A tryptophan on a strand, in a patch it shares with several tyrosines, is the most distinctive residue of this site on the DUF4258 domain-containing protein. The binder facing it is a helical minibinder of 92 residues. Every structure and outcome here comes from computation, and none has been measured.

Target sequence: MKCKNPKLCSKKHEKWKKNQRQFIPIGEREHELFLKYLEKKTAKLTIGKHSDKRQYQRLISTNDVNDIIKNGWVIERNFFPNDQSVSLVILGYTRTYRPIHVVCIVLNDDHWFVKTVYSPVSKEYKWANGYQDRICFCKDKEEDE

Starting binder: QDVTEEQFKFIYNLFKGMILKAKSKEEIKELMLQIGAVRQDGLEALPSKTPETIKARALIKKLSKSSFRKLIEELDKVAKAKAKKDEEDEDN

Predicted starting complex, target first:
Amino acid sequence: MKCKNPKLCSKKHEKWKKNQRQFIPIGEREHELFLKYLEKKTAKLTIGKHSDKRQYQRLISTNDVNDIIKNGWVIERNFFPNDQSVSLVILGYTRTYRPIHVVCIVLNDDHWFVKTVYSPVSKEYKWANGYQDRICFCKDKEEDE
Amino acid sequence: QDVTEEQFKFIYNLFKGMILKAKSKEEIKELMLQIGAVRQDGLEALPSKTPETIKARALIKKLSKSSFRKLIEELDKVAKAKAKKDEEDEDN
């Protein structure tokens, strides 16, 4: 598989990179705050049904998700005005050196919701700079929403 | 608490040297995965325990998440350049 429209995706990537330079630092502060609650064992991490299915199918344990949130770092922050919601993508690695993206919704300072978990290696063409940069914005034919 | 620029350059040059010694695209990819994983608790991502790699591991624990993100970005540039040069040498 490869990018269907390199020119359009390159343009979207430049806008994405400019935006994320501003947004990622905000997400890093949100992540640091959550980690303080996690260290004190007062954090709440809720895992969604979609994420449970993906963890089972990809053999990604709940411990792996916790380790990745603990030791990983923010690579993308999105704000959705309609829902007033914030999502963070956390990049981390399993013990077998498998890169994982954990997509979290920030519900509260001490409460995150894991929306989805996936490995970027399944669609390598979408990512650059060590799976940190989104470079393809094409929709897959079978995953239209 | 972050590292100094000199400490950052030490980490960068150590990993850059490993990438430049790689003998294949597959080895370059494996090294980049190992470098990405070096921050995970309990992982032995670096392949050897030399004084340099022990020092690097200690410094990486001090490295901020944003500085580590920058380190990966810079090392990816080295990996791409190395892979392209090796491809050109194979064509000749």

The binder's helix 4 lays Lys65, Phe68 and Arg69 against that tryptophan, target Trp73. Its helix 2 sets Ala37 against target Tyr93 and Tyr97, and Leu33 against target Pro99. Each mutant is made from, and compared with, the parent, meaning the best design so far.

## Lys65 to His, Glu73 to Asp

The modeled complex suggests that Lys65 to His with Glu73 to Asp loosens binding relative to the parent, here the starting design. On helix 4, Lys65 touches target His31 and Trp73 and hydrogen-bonds to the backbone of Asn71 and Gly72. The shorter histidine touches target Glu28 and Trp73 but loses those bonds. Binder residue 73 trades a salt bridge with target Lys17 for contact with Asn129. Either mutation could be responsible, and neither is kept.

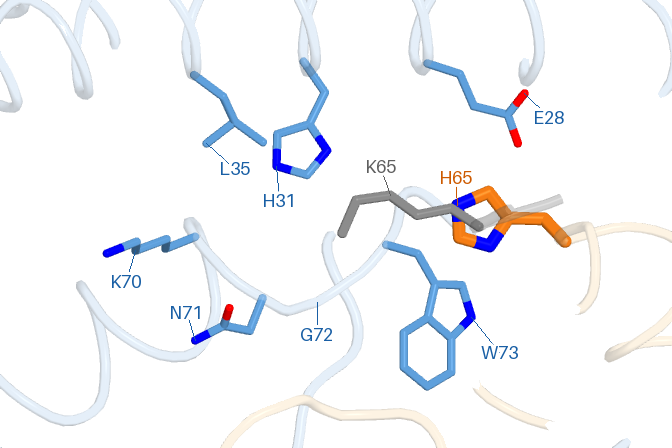
Lys65 to His near target His31, Asn71, Gly72 and Trp73, with the old side chain gray, the new one orange and target residues blue. Here and below, any dashes link polar atoms that lie close in one sampled model; only those that persist from model to model count as bonds in the text.

## Ala45 to Ser, Arg69 to Lys

Here's the takeaway for Ala45 to Ser with Arg69 to Lys: predicted binding deteriorates sharply. In the parent, loop residue Ala45 only grazes target Tyr97, while Arg69 on helix 4 rests against target Trp73 and Gln132 and bonds to Gln132 through its own backbone. The mutant cannot be placed reliably on the target, so the parent stays.

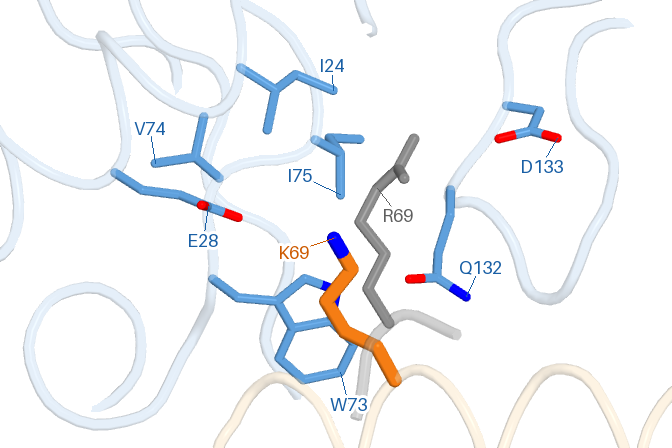
Arg69 to Lys near target Glu28, Trp73 and Gln132.

## Arg69 to Lys alone

With only Arg69 to Lys in place, the binder is predicted to fall far short of the parent, again without a dependable pose. This mutation is therefore enough to account for the previous result, and it is dropped. Lysine keeps the positive charge, so the likely loss is arginine's flat guanidinium group, which suits an aromatic neighbor like target Trp73.

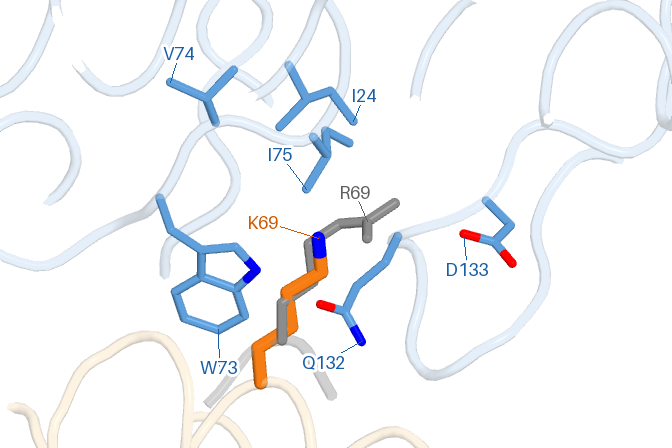
Arg69 to Lys beside target Trp73, Val74 and Gln132.

## Gly36 to Pro, Asp41 to Thr

Modeling suggests that Gly36 to Pro with Asp41 to Thr greatly loosens binding, and the parent stands. On helix 2, Gly36 skims target Trp73 and Tyr93, and Asp41 forms a salt bridge with target Lys70. No trustworthy complex emerges for the mutant. Proline tends to break helices and threonine cannot supply the charge, but their effects are not separated here.

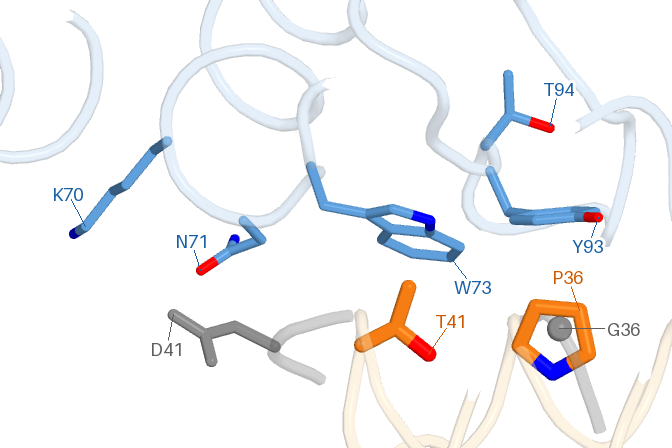
Gly36 to Pro and Asp41 to Thr near target Lys70, Trp73 and Tyr93.

## Lys65 to Met, Arg69 to Phe

The takeaway for Lys65 to Met with Arg69 to Phe is a steep fall in predicted binding, so neither is kept. Both of the binder's positive side chains at target Trp73 become hydrophobic, and its placement becomes uncertain. Methionine cannot reproduce lysine's hydrogen bonds to the target backbone, and greasy bulk alone seems insufficient here.

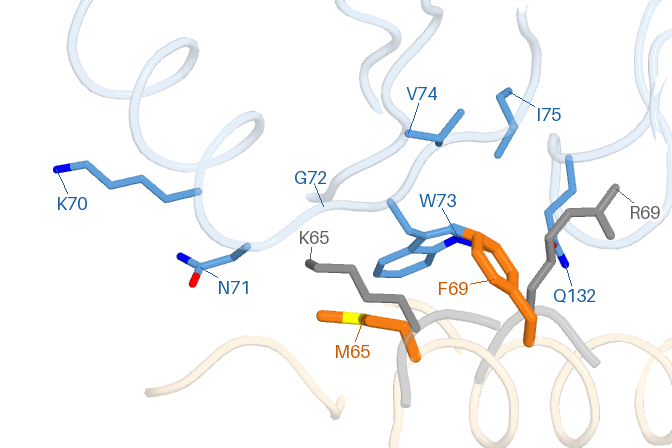
Lys65 to Met and Arg69 to Phe around target Asn71, Gly72, Trp73 and Gln132.

## Asp41 to Tyr

With Asp41 to Tyr in place, the binder is predicted to outbind the parent. This helix 2 position gives up its salt bridge with target Lys70. The tyrosine instead lies against target Tyr93, Thr94, Arg95 and Tyr97 and hydrogen-bonds to the backbone from Tyr93 to Arg95. A ring that buries surface and carries a hydroxyl plausibly outweighs a surface charge pair. Binder Arg39 and Gln40 also engage target Asn71, although Lys65 loses its bond there. This mutant becomes the parent.

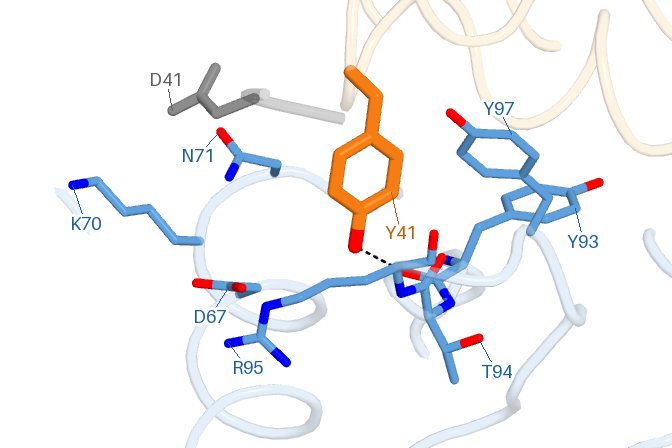
Asp41 to Tyr among target Lys70, Tyr93, Thr94, Arg95 and Tyr97.

## Ala37 to Leu, Tyr41 to Phe

The modeled complex suggests that Ala37 to Leu with Tyr41 to Phe binds far more loosely than the parent. Both new helix 2 residues still touch target Tyr93 and Tyr97. Phenylalanine, however, has no hydroxyl, and it loses the backbone hydrogen bonds along with contact to target Thr94 and Arg95. The larger leucine may also shift the helix, so neither takes sole blame. Both are discarded.

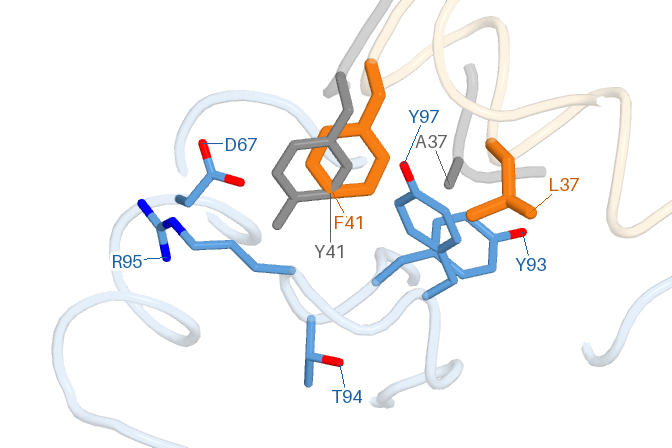
Ala37 to Leu and Tyr41 to Phe facing target Tyr93, Thr94, Arg95 and Tyr97.

## Gln34 to Ile, Glu44 to Ile

Here's the takeaway for Gln34 to Ile with Glu44 to Ile: computed binding deteriorates badly, and the parent stays. Gln34 on helix 2 hardly reaches target Tyr97, while loop residue Glu44 bonds to it through the binder's backbone. A branched isoleucine might reshape that loop, but with no reliable mutant structure, the contacts leave the loss unexplained.

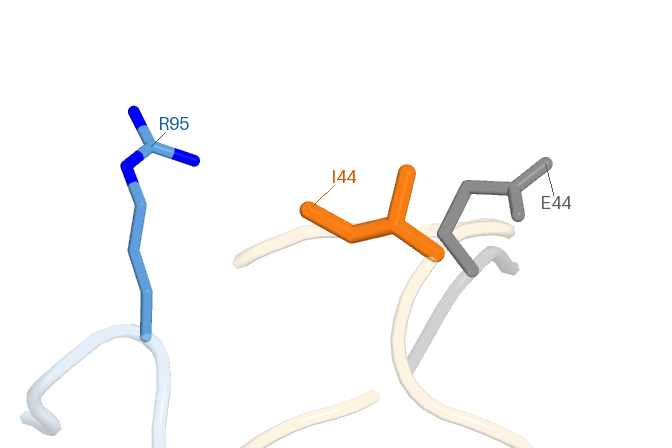
Glu44 to Ile near target Arg95.

## Gly36 to Ile

With Gly36 to Ile in place, the binder is expected to underperform the parent by a wide margin, and it finds no convincing pose. Glycine lets helix 2 pass close to target Trp73 and Tyr93. Its faint contact may signal a lack of room for a side chain, which also fits the earlier proline mutant. Glycine stays.

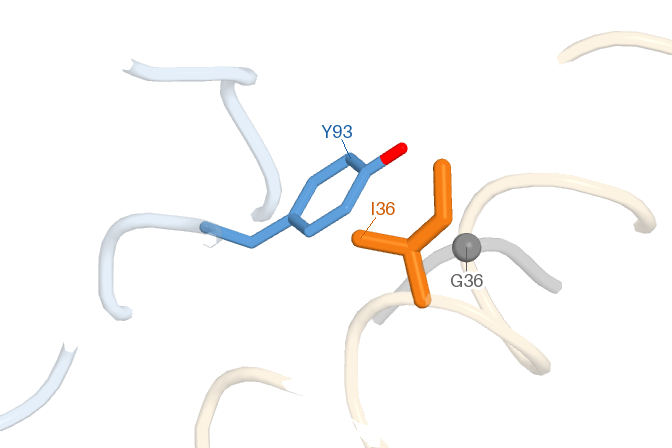
Gly36 to Ile beside target Tyr93, with the mutant laid onto the parent's pose.

## Gln40 to Lys, Tyr41 to Asp

Modeling suggests that Gln40 to Lys with Tyr41 to Asp weakens binding severely, leaving no credible complex, so neither is kept. The parent's Gln40, on helix 2, nestles against target Asn71 and Tyr93 and hydrogen-bonds to the Tyr93 backbone. Restoring Asp41 removes the tyrosine's network, yet the starting design docks with that aspartate, so the lysine probably does harm of its own.

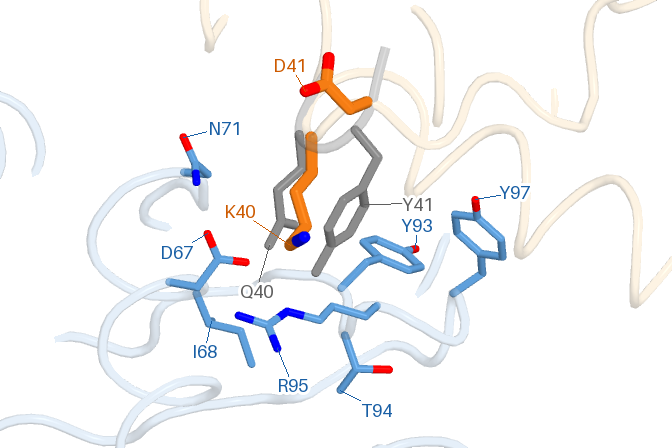
Gln40 to Lys and Tyr41 to Asp near target Asn71, Tyr93, Arg95 and Tyr97.

## Gln40 to Leu, Ile72 to Leu

For Gln40 to Leu with Ile72 to Leu, the takeaway is much weaker predicted binding. The mutant's position is unresolved, and the parent remains. Leucine cannot make Gln40's bond to the backbone of target Tyr93. That is an appealing explanation, though reshaping Ile72, which meets target Gln132 from helix 4, could contribute.

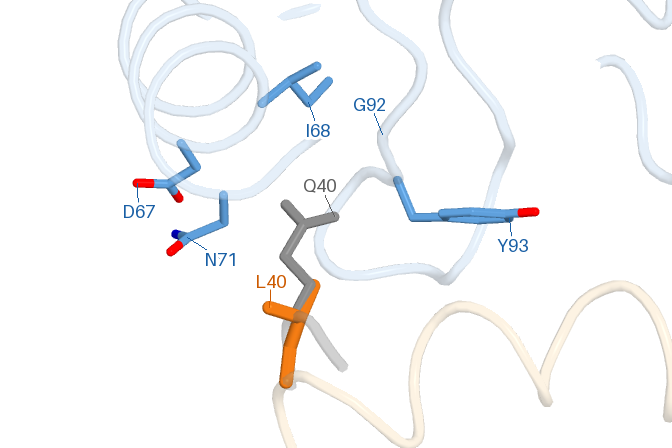
Gln40 to Leu near target Asn71, Gly92 and Tyr93, with the mutant laid onto the parent's pose.

## Leu33 to Phe, Ala45 to Val

With Leu33 to Phe and Ala45 to Val in place, the modeled binder appears to outbind the parent. Where Leu33 on helix 2 touches target Pro99, phenylalanine also reaches Arg98, Val121 and Tyr131. In the loop, Val45 loses alanine's contact with target Tyr97, and Glu44 loses its backbone bond there. Binder Lys65 now bonds to target Glu28 and His31. The broader aromatic contact is a plausible source of the gain, though it is not tested alone. Both mutations carry forward.

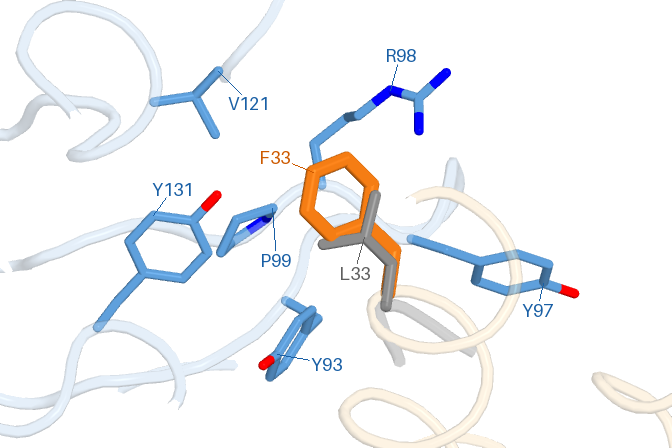
Leu33 to Phe among target Arg98, Pro99, Val121 and Tyr131.

## Phe33 to Met, Gln34 to Ile

The modeled complex suggests that Phe33 to Met with Gln34 to Ile loosens binding, so the parent is retained. Of the ring's partners, methionine keeps only target Pro99. Ile34 gains contact with target Tyr97, but the salt bridge from binder Glu30 to target Arg98 disappears. A slender, flexible chain seems to cover this patch less well than a ring, although the isoleucine may share the cost.

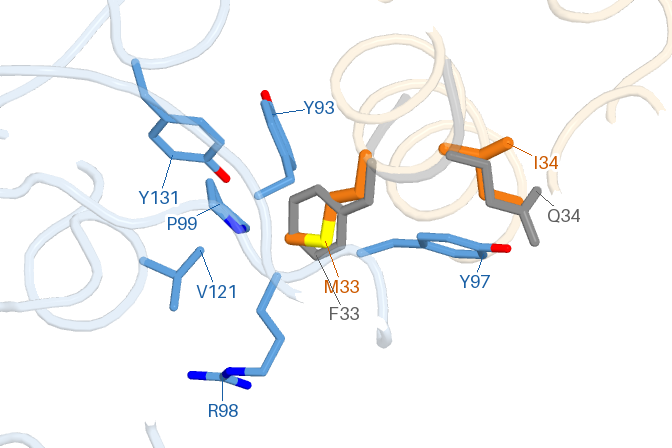
Phe33 to Met and Gln34 to Ile near target Tyr97, Arg98, Pro99 and Val121.

## Leu63 to Met

Here's the takeaway for Leu63 to Met: predicted binding holds about steady. Neither side chain at this loop position makes lasting contact with the target, so exchanging similar hydrophobic residues presumably matters little to the interface. The parent keeps leucine.

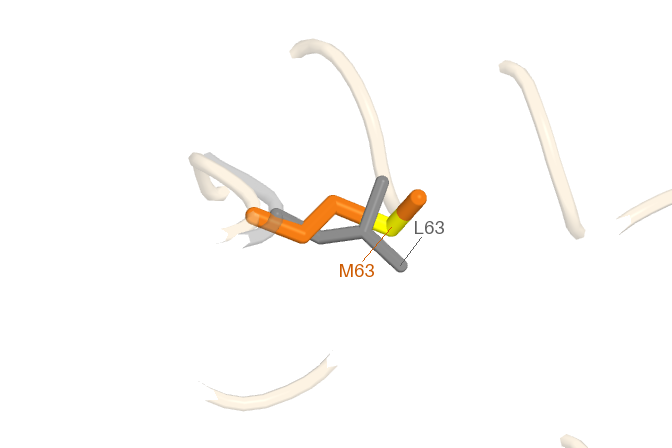
Leu63 to Met, with no target residue close enough to be drawn.

## Val45 to His, Arg69 to Gln

With Val45 to His and Arg69 to Gln in place, the binder is predicted to underperform the parent. In this parent, Arg69 also forms a salt bridge with target Glu28 and bonds to the Val74 backbone. Glutamine preserves the contacts with target Trp73 and Gln132 but loses those polar links, probably because it is shorter and neutral. His45 gains contact with target Tyr97, yet the pair is a net loss and is dropped.

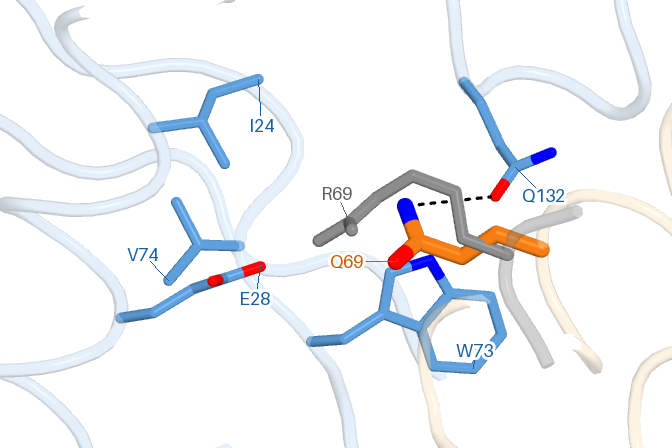
Arg69 to Gln near target Glu28, Trp73, Val74 and Gln132.

## Lys65 to Leu, Ile72 to Ser

Modeling suggests that Lys65 to Leu with Ile72 to Ser greatly loosens binding. Leucine still touches target Trp73 but loses lysine's salt bridge to Glu28 and hydrogen bond to His31. Ser72 replaces packing against target Gln132 with hydrogen bonds to Asn129 and Gln132. Over on helix 2, Phe33 slips off target Arg98 and Val121, hinting that the whole binder shifts. The parent stays.

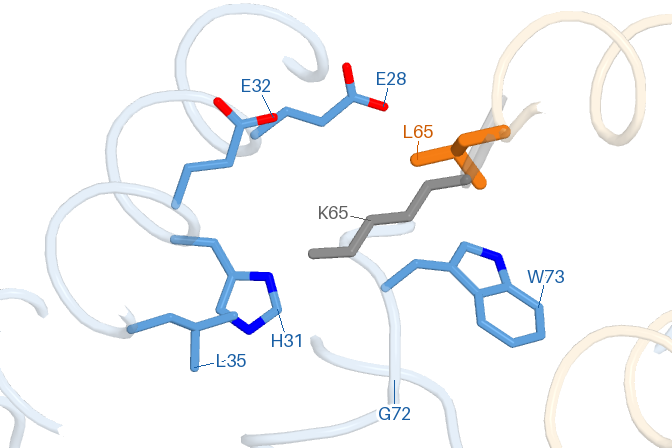
Lys65 to Leu near target Glu28, His31 and Trp73.

## Val45 to Ala, Glu73 to Ala

The takeaway for Val45 to Ala with Glu73 to Ala is that predicted binding improves. The restored Ala45 touches target Tyr97, and binder Glu44 regains its backbone bond there. On helix 4, the parent's Glu73 sits near the like charge of target Asp133. Alanine removes that probable repulsion while keeping contact with target Asn129, and binder Asp76 now engages target Gly130. Either mutation may help, and both enter the new parent.

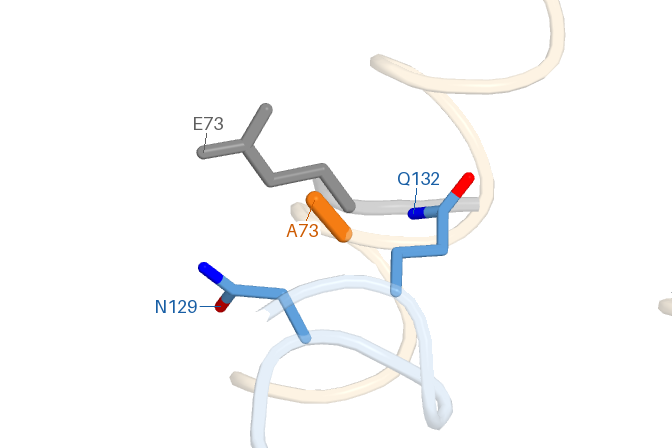
Glu73 to Ala near target Asn129 and Gln132.

## Ala37 to Val

With Ala37 to Val in place, the binder is predicted to trail the parent badly. Alanine fits against target Tyr93 and Tyr97, whereas valine keeps only Tyr97. Binder Glu30 loses its salt bridge to target Arg98, and Phe33 leaves target Arg98 and Val121. The extra bulk probably displaces helix 2, consistent with the earlier mutant carrying leucine here. Alanine stays.

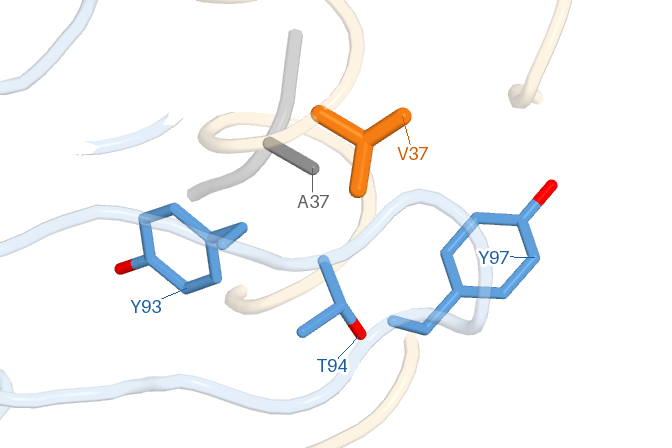
Ala37 to Val against target Tyr93, Thr94 and Tyr97.

## What the target wants

The best design carries Leu33 to Phe, Asp41 to Tyr and Glu73 to Ala, and is predicted to bind far better than the start, with a confidently modeled interface.

Final binder: QDVTEEQFKFIYNLFKGMILKAKSKEEIKELMFQIGAVRQYGLEALPSKTPETIKARALIKKLSKSSFRKLIAELDKVAKAKAKKDEEDEDN

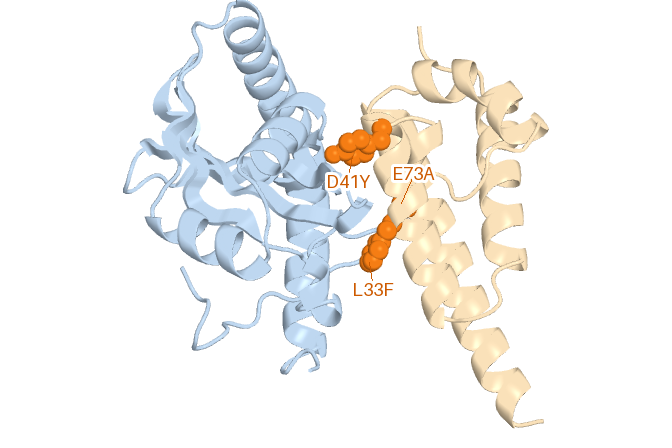
The final complex, with the target pale blue, the binder pale orange and the side chains that differ from the start as orange spheres.

On the binder's helix 2, the predictions favor aromatic residues flanking small ones. Phe33 spreads over the patch around target Pro99, and Tyr41 combines ring packing with hydrogen bonds to the target backbone from Tyr93 to Arg95. Between them, Gly36 and Ala37 appear to allow a close approach, while Gln40 offers a neutral amide to the backbone of target Tyr93. In the following loop, a small Ala45 sits well against target Tyr97.

On helix 4, they favor long, positive side chains, specifically Lys65 and Arg69, which lie against target Trp73 and pair with Glu28. The best design also keeps binder position 73 uncharged near target Asp133. Several of these preferences rest on paired mutations, so the firmest are those at binder positions 36, 37, 41 and 69. The predictions argue against bulk at 36 or 37, against losing the hydrogen-bonding groups at 40, 41 or 65, and against treating lysine as a substitute for Arg69.